Substitutions in a minibinder against a DinB family protein

The target was a DinB family protein from an Omnitrophica bacterium.

Target sequence: MIQHIQSLIGHCTWANRLTIESLLACKAAQIEGPRLLAHVLAVEQIWLSRLQNQERAFINWPSITMNECRALAAECAEGWIVFFRGLTEPDLQRGIEFRTKQGELFEMTVAEILMQVITHGAHHRGQIARIVAMEGGKAASTDFILYARSRSTGDPDPTT

Starting binder sequence: SDESEEGLEAFLERVKAFAERFLGRVLARHFLRKIGKLSKKEQRRFARALARQARREAKKRGEKFDPRKLRPSPYFFEAFDKVNRQFFGND

Folding the sequences together gives this model.
């Protein structure tokens, strides 16, 4: 179980990098695309902090540059590496309590939070890809199978 | 709503500490860099705007704003985000 989830989080890291480069290459998409990407990364950091029992402020839509997005993506990727190194199969069912932006108390399992990170990132990257395409740019191709192929064939991975 | 220059400057120092503690490395550096580009007068305007917005957001939720004790509550962070967009957002 952990290895599959870890692979999906590895995909998020890889896909975020490709999306950053796609946005940097598309000047016409330099408002809404970067806003959505910053949101993906900020929300990813919030979930990681909750999983690590770190109190974190809720900045869902940070107003940051693409270079700062690149730095935030690297920070998230490093955090995931550390998180999975200590993760055991029983930990996946551990409940994590947190408060929403509205102050409501919720509990989700570690597994549910990881699934939320994976699906939330994919959702917004789809929106970003559409924006880039609509503005005449080259949308990032971030299907999981492309990630899996890049690992097995030795295709360039910027994180090696 | 009228705070002294010394009061606003002390509040802003607590806001900077809040950012360092609760935003994470990248976002805290981003905020501190933006604040550092402001004049002292502009920094006081930022602090005043943030205190006023935090009071509004707390009131909406039936909470009390304490400018001496900043926590990552929903009301304070909504105010923080709004005032940051006001001062540093662009189109």
């Amino acid at each position: 179980m952990i290895q599959h989830i870890q692979s999906l989080i590895g995909h998020c890291t890889w896909a975020n990098r490709l999306t950053i480069e796609s946005l940097l290459a598309c000047k016409a998409a330099q408002i809404e695309g970067p806003r959505l990407l910053a949101h993906v990364l900020a929300v990813e950091q919030i979930w990681l902090s909750r999983l690590q029992n770190q109190e974190r402020a809720f900045i869902n839509w940070p107003s940051i540059t693409m270079n700062e997005c690149r730095a935030l993506a690297a920070e998230c990727a490093e955090g995931w590496i550390v998180f999975f190194r200590g993760l055991t199969e029983p930990d996946l069912q551990r409940g994590i309590e947190f408060r929403t932006k509205q102050g409501e108390l919720f509990e989700m399992t570690v597994a549910e939070i990881l699934m939320q990170v994976i699906t939330h990132g994919a959702h917004h990257r789809g929106q970003i890809a559409r924006i880039v395409a609509m503005e005449g740019g080259k949308a990032a191709s971030t299907d999981f199978i492309l990630y899996a192929r890049s690992r097995s064939t030795g295709d360039p991975d910027p994180t090696t | 709503s009228d705070e002294s220059e010394e009061g606003l400057e002390a509040f802003l120092e607590r806001v900077k500490a809040f950012a360092e503690r609760f935003l994470g490395r990248v976002l805290a550096r981003h905020f501190l860099r933006k604040i550092g580009k402001l004049s002292k007068k502009e920094q006081r305007r930022f602090a005043r705007a943030l205190a006023r917005q935090a009071r509004r957001e707390a009131k909406k939720r039936g909470e009390k704003f304490d400018p001496r004790k900043l926590r990552p509550s929903p009301y304070f962070f909504e105010a923080f985000d709004k005032v940051n967009r006001q001062f540093f957002g662009n189109d």

All structures and binding changes described here were computed, with each outcome reflecting a prediction of the variant's interface rather than a measurement.

The first round combined F22H and P74S in the binder, and the predicted effect was neutral. F22 had rested against target E55 and formed a backbone hydrogen bond with A57, whereas histidine only grazed this loop. Serine gave up the proline's contact with target G103 and just brushed R99. The starting design remained the parent, the design on which the next substitution was made.

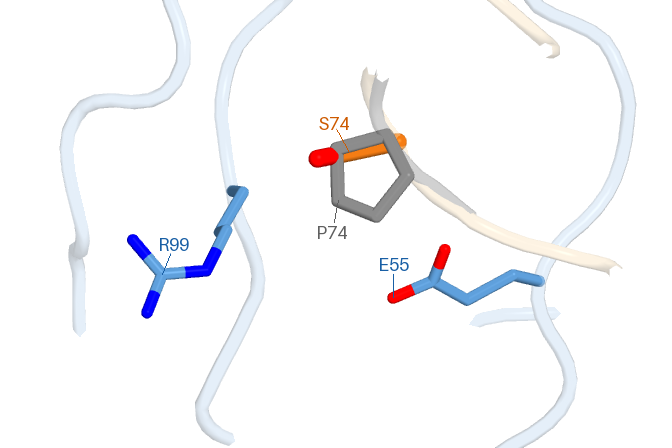
P74S near target E55 and R99, with the old binder laid onto the new pose, the old side chain gray, the new one orange and target residues blue. Each close-up shows one of several predicted models, with close polar atoms joined by dashes; the description keeps to bonds found in a majority of the models.

R85Q likewise left predicted binding about the same and was set aside. The arginine had no consistent partner, and glutamine came only marginally into contact with target W61.

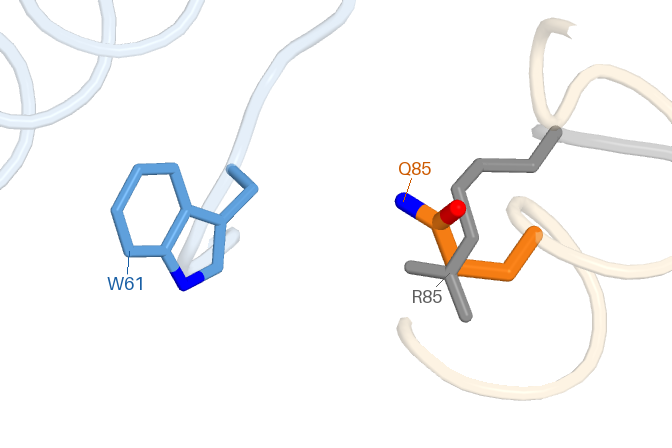
R85Q beside target W61.

L23F was favored by the calculation and became the parent. Phenylalanine kept the leucine's contacts with target A57 and I59 but lost its backbone hydrogen bond to R56. Binder L27 also reached target I59, while binder F80 left it and binder E78 lost a salt bridge to target K101. The larger ring may have covered this nonpolar patch more fully.

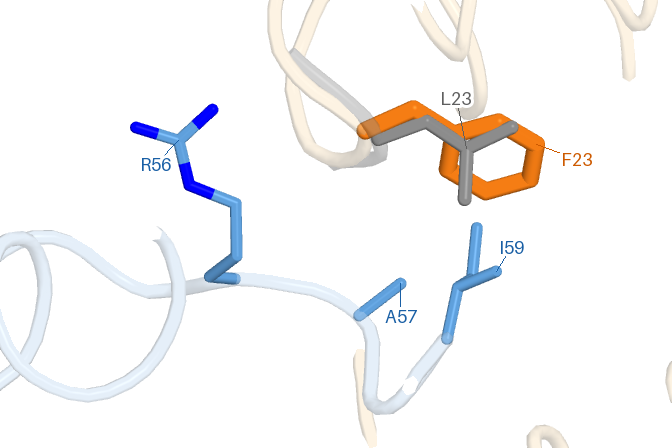
L23F with target R56, A57 and I59.

N84Y made no appreciable difference to the prediction and was not kept. Where asparagine had lacked a regular contact, tyrosine lay against target I59 and P62 and hydrogen-bonded to the S63 backbone. Binder H30 lost its own bond to that backbone, and binder L27 withdrew from target I59 and I64, so gains and losses may have cancelled.

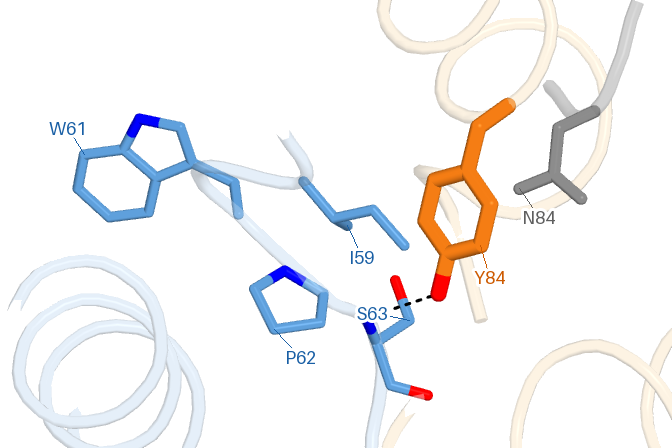
N84Y with target I59, W61, P62 and S63.

Together, F18W and F77Y were predicted to diminish binding, and the parent stood. Neither residue at binder position 18 engaged the target consistently. Tyrosine 77 preserved the contacts with target A57 and F58 and added a hydrogen bond to the R56 backbone. These contacts did not explain the decline, which could have come from either substitution.

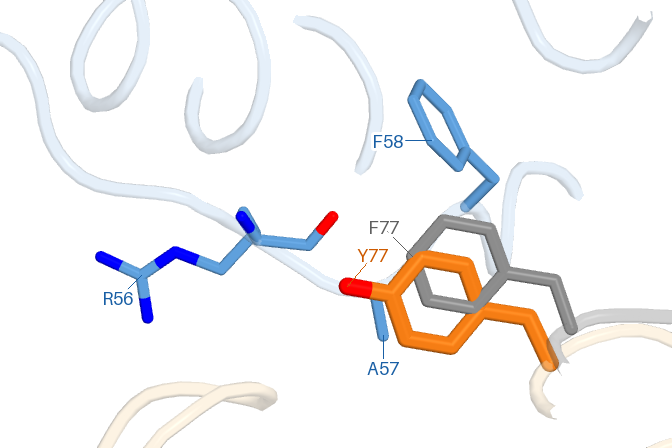
F77Y with target R56, A57 and F58.

The pairing of K37A with F77D was strongly favored by the calculation and supplied the new parent. Binder position 37 stayed clear of the target. Aspartate 77 still touched target A57 and F58 and now hydrogen-bonded to the F58 backbone. Binder F18 also reached target A57, and binder R61 bonded to the target K101 backbone. A smaller residue at 77 may have let the surfaces settle together, although the two substitutions were not separated.

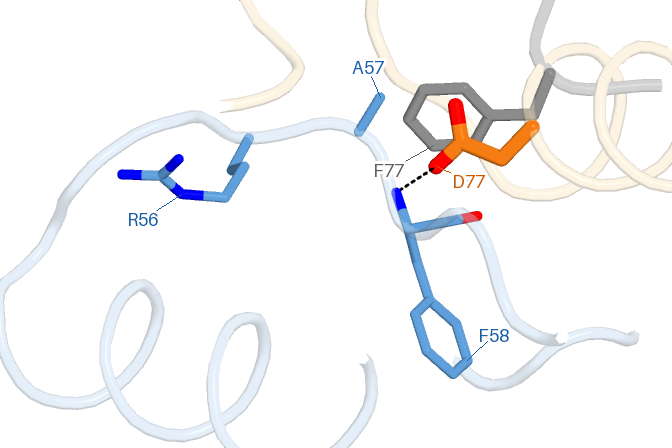
F77D with target R56, A57 and F58.

For V26R, the predicted effect was sharply negative, and it was discarded. Valine had nestled against target E68, A71 and L72. Arginine bonded to the A71 backbone and lay along E75, but left E68 and L72, while binder L27 shifted away from target P62 and I64. Despite the nearby glutamates, this site appeared to suit a compact nonpolar side chain.

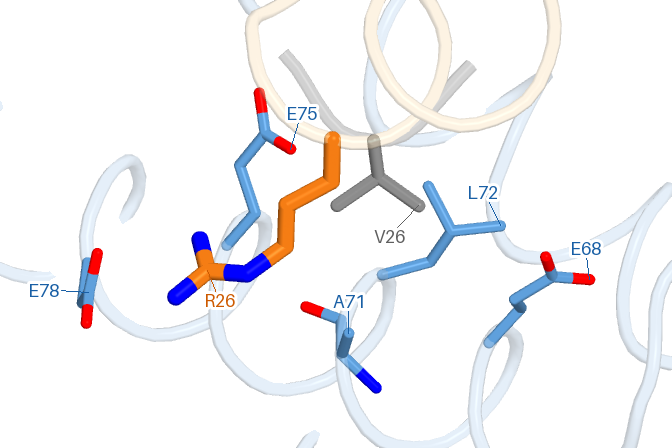
V26R among target E68, A71, L72, E75 and E78.

F22D, too, was predicted to diminish binding greatly and was dropped. The backbone hydrogen bond with target A57 survived, but the contact with E55 disappeared. Since histidine had been tolerated here with little contact, a plausible cause was the negative charge placed near target E55.

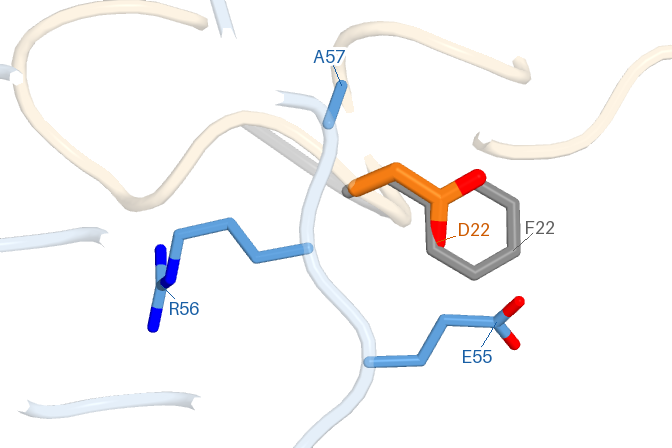
F22D with target E55, R56 and A57.

The next round brought N84Y and R85Q together. The pair was predicted to boost binding and was carried forward. Tyrosine replaced a glancing contact with target S63 by lying against P62 and S63 and bonding to the S63 backbone, which binder H30 released. Glutamine exchanged the arginine's contact with target W61 for a hydrogen bond to its backbone. Binder F23 gained target F58, and binder F31 gained target I59. Each substitution had been neutral alone in an earlier parent, so the benefit presumably depended on their combination or on the intervening changes.

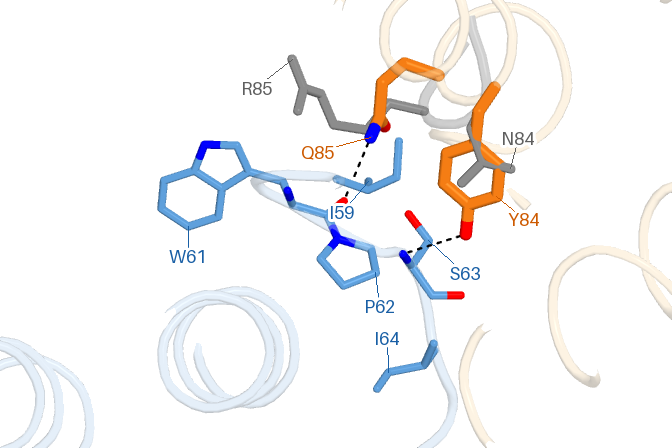
N84Y and R85Q along target I59, W61, P62, S63 and I64.

The calculation disfavored G24P with R61Q, and neither was retained. Proline made firmer contact with target Q45 than glycine had, and glutamine preserved the arginine's bond to the target K101 backbone. However, binder D77 lost its bond to target F58, and binder F31 and D81 left target I59. A stiffer binder loop might have disturbed the fit, but R61Q could also have contributed.

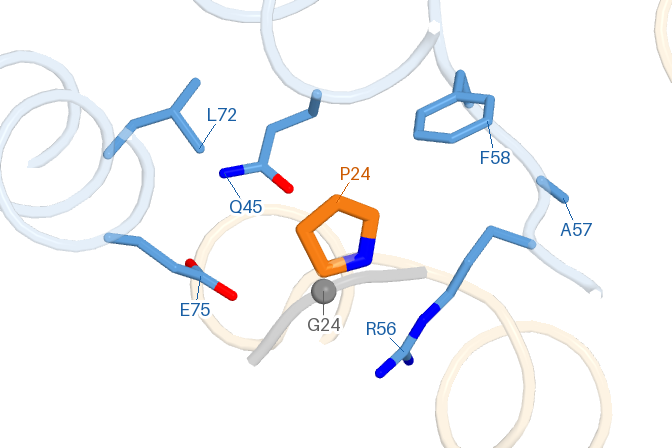
G24P with target Q45, R56, A57, F58, L72 and E75.

L27K had a large negative predicted effect and was rejected. Leucine had spanned target P62 and L72; lysine abandoned both, touching W61 and bonding to the I59 backbone instead. Binder F23 and F31 lost contacts with target F58 and I59, respectively. One hydrogen bond was probably poor compensation for trading nonpolar contact for a charged group.

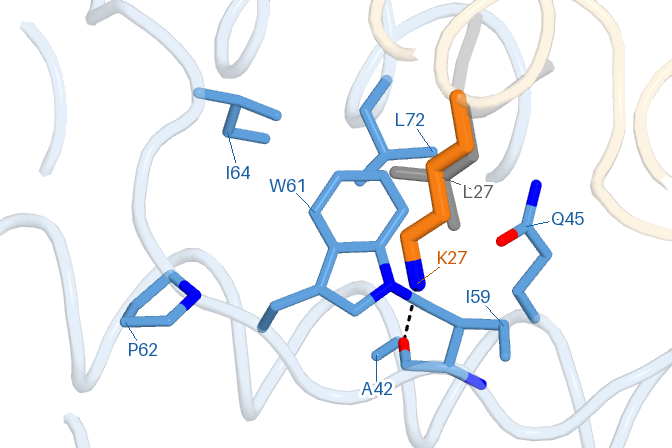
L27K among target A42, Q45, I59, W61, P62, I64 and L72.

With D77L, predicted binding was essentially unchanged, and the parent kept its aspartate. Leucine lay against target A57 and F58 without the hydrogen bond to the F58 backbone. That bond therefore seemed replaceable, suggesting that modest size mattered more here than charge.

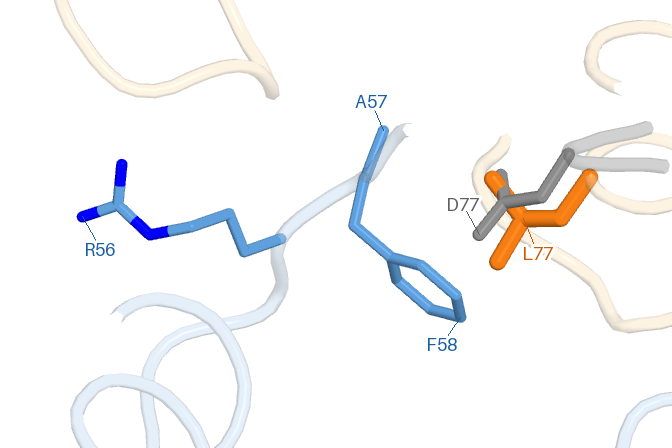
D77L with target R56, A57 and F58.

R33N was neither favored nor disfavored and was not adopted. It removed a salt bridge to target E68, and asparagine found no replacement partner. The ion pair apparently added little, as is common when charges remain exposed to water.

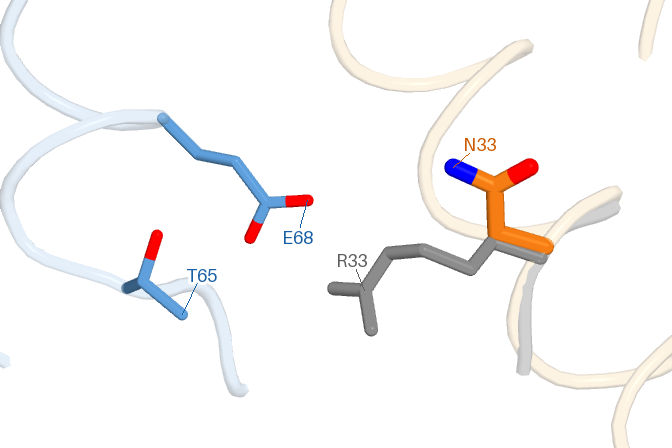
R33N near target T65 and E68.

The predicted effect of F18Y with F31W was negative, leaving the parent in place. Tyrosine maintained the contact with target A57, but tryptophan lost the one F31 had made with target I59. Binder F23 also slipped off target F58. The bulkier ring may have fitted poorly, although the tyrosine could not be excluded as a cause.

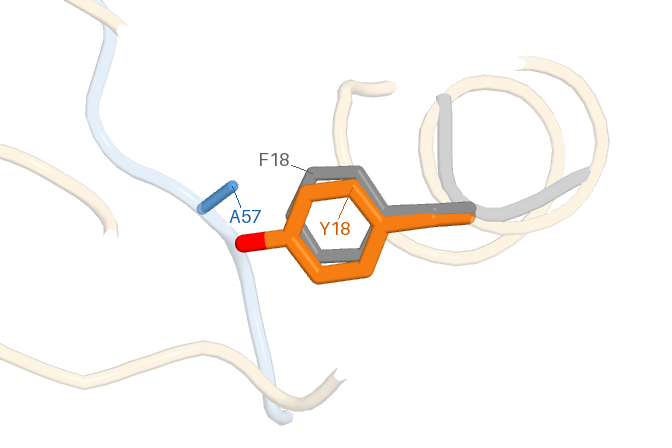
F18Y beside target A57.

E78A and Y84T were jointly disfavored by the calculation and were not carried forward. Binder E78 had only skimmed target K101, and alanine made no lasting contact. Threonine lost all the tyrosine's interactions with target P62 and S63, and binder Q85 lost its bond to target W61. The missing tyrosine was the likelier cause, though it was not isolated.

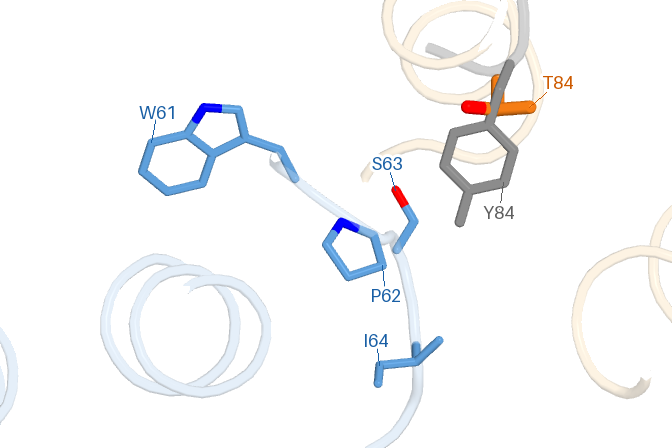
Y84T with target W61, P62, S63 and I64.

Q85K left the prediction level, so glutamine stayed. Lysine formed a hydrogen bond to the target W61 backbone just as glutamine had, suggesting that either flexible donor could serve.

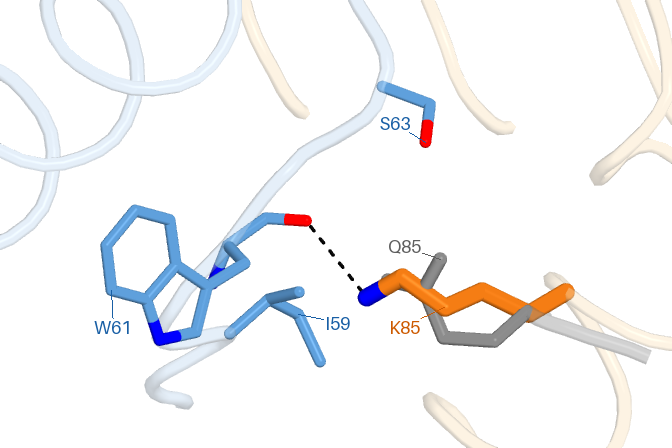
Q85K with target I59, W61 and S63.

R25K with L27Q was predicted to diminish binding and was set aside. Binder position 25 kept its backbone hydrogen bond to target E75. Glutamine 27 moved to target F58 and I59, bonding to the I59 backbone but relinquishing P62 and L72. The resemblance to L27K pointed to the loss of leucine, though R25K was not tested alone.

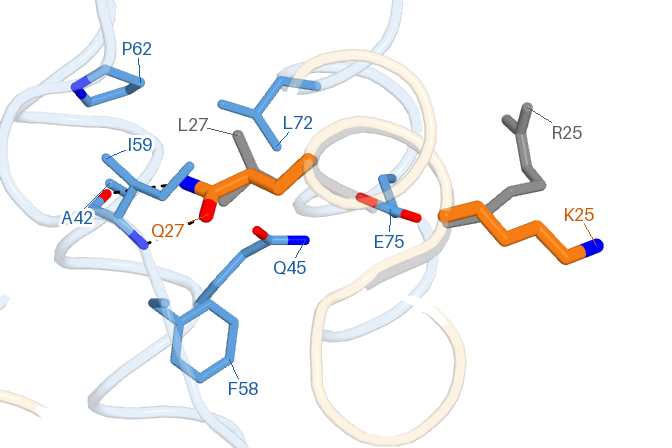
L27Q and R25K with target A42, Q45, F58, I59, P62, L72 and E75.

The best design carried L23F, K37A, F77D, N84Y and R85Q. The calculation strongly favored it over the starting binder and modelled its interface with confidence.

Final binder sequence: SDESEEGLEAFLERVKAFAERFFGRVLARHFLRKIGALSKKEQRRFARALARQARREAKKRGEKFDPRKLRPSPYFDEAFDKVYQQFFGND

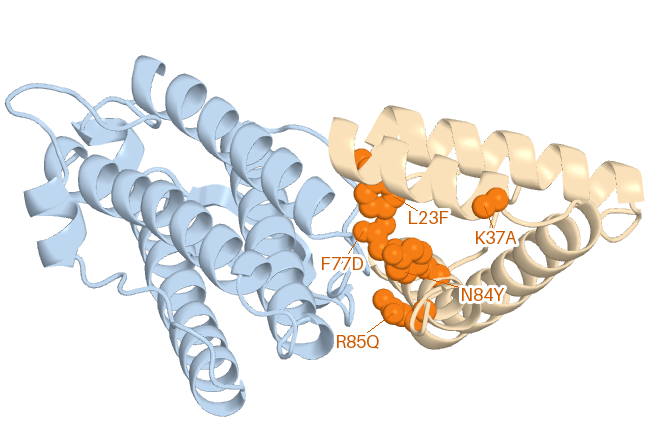
The final complex, with the target pale blue, the binder pale orange and side chains that differ from the start as orange spheres.

Overall, the predictions favored nonpolar coverage of the target loop from E55 to I64 and the neighboring helix around L72. On the binder, this meant phenylalanine at 23 against target A57, F58 and I59, compact valine at 26 against A71 and L72, and leucine at 27 between P62 and L72. The favored designs also retained F22 beside target E55 and F31 against I59. Paired substitutions suggested a medium-sized residue at binder position 77, such as aspartate or leucine, and tyrosine at 84 with glutamine or lysine at 85 to bond with the target backbone at S63 and W61.

The calculation most clearly disfavored long, positively charged side chains at binder positions 26 and 27 and aspartate at 22. Less certainly, it argued against proline at 24, glutamine at 27 and larger aromatic rings at 18, 31 and 77. The salt bridge to target E68 appeared dispensable, and new hydrogen bonds were not predicted to make up for lost nonpolar contact at binder positions 26 and 27.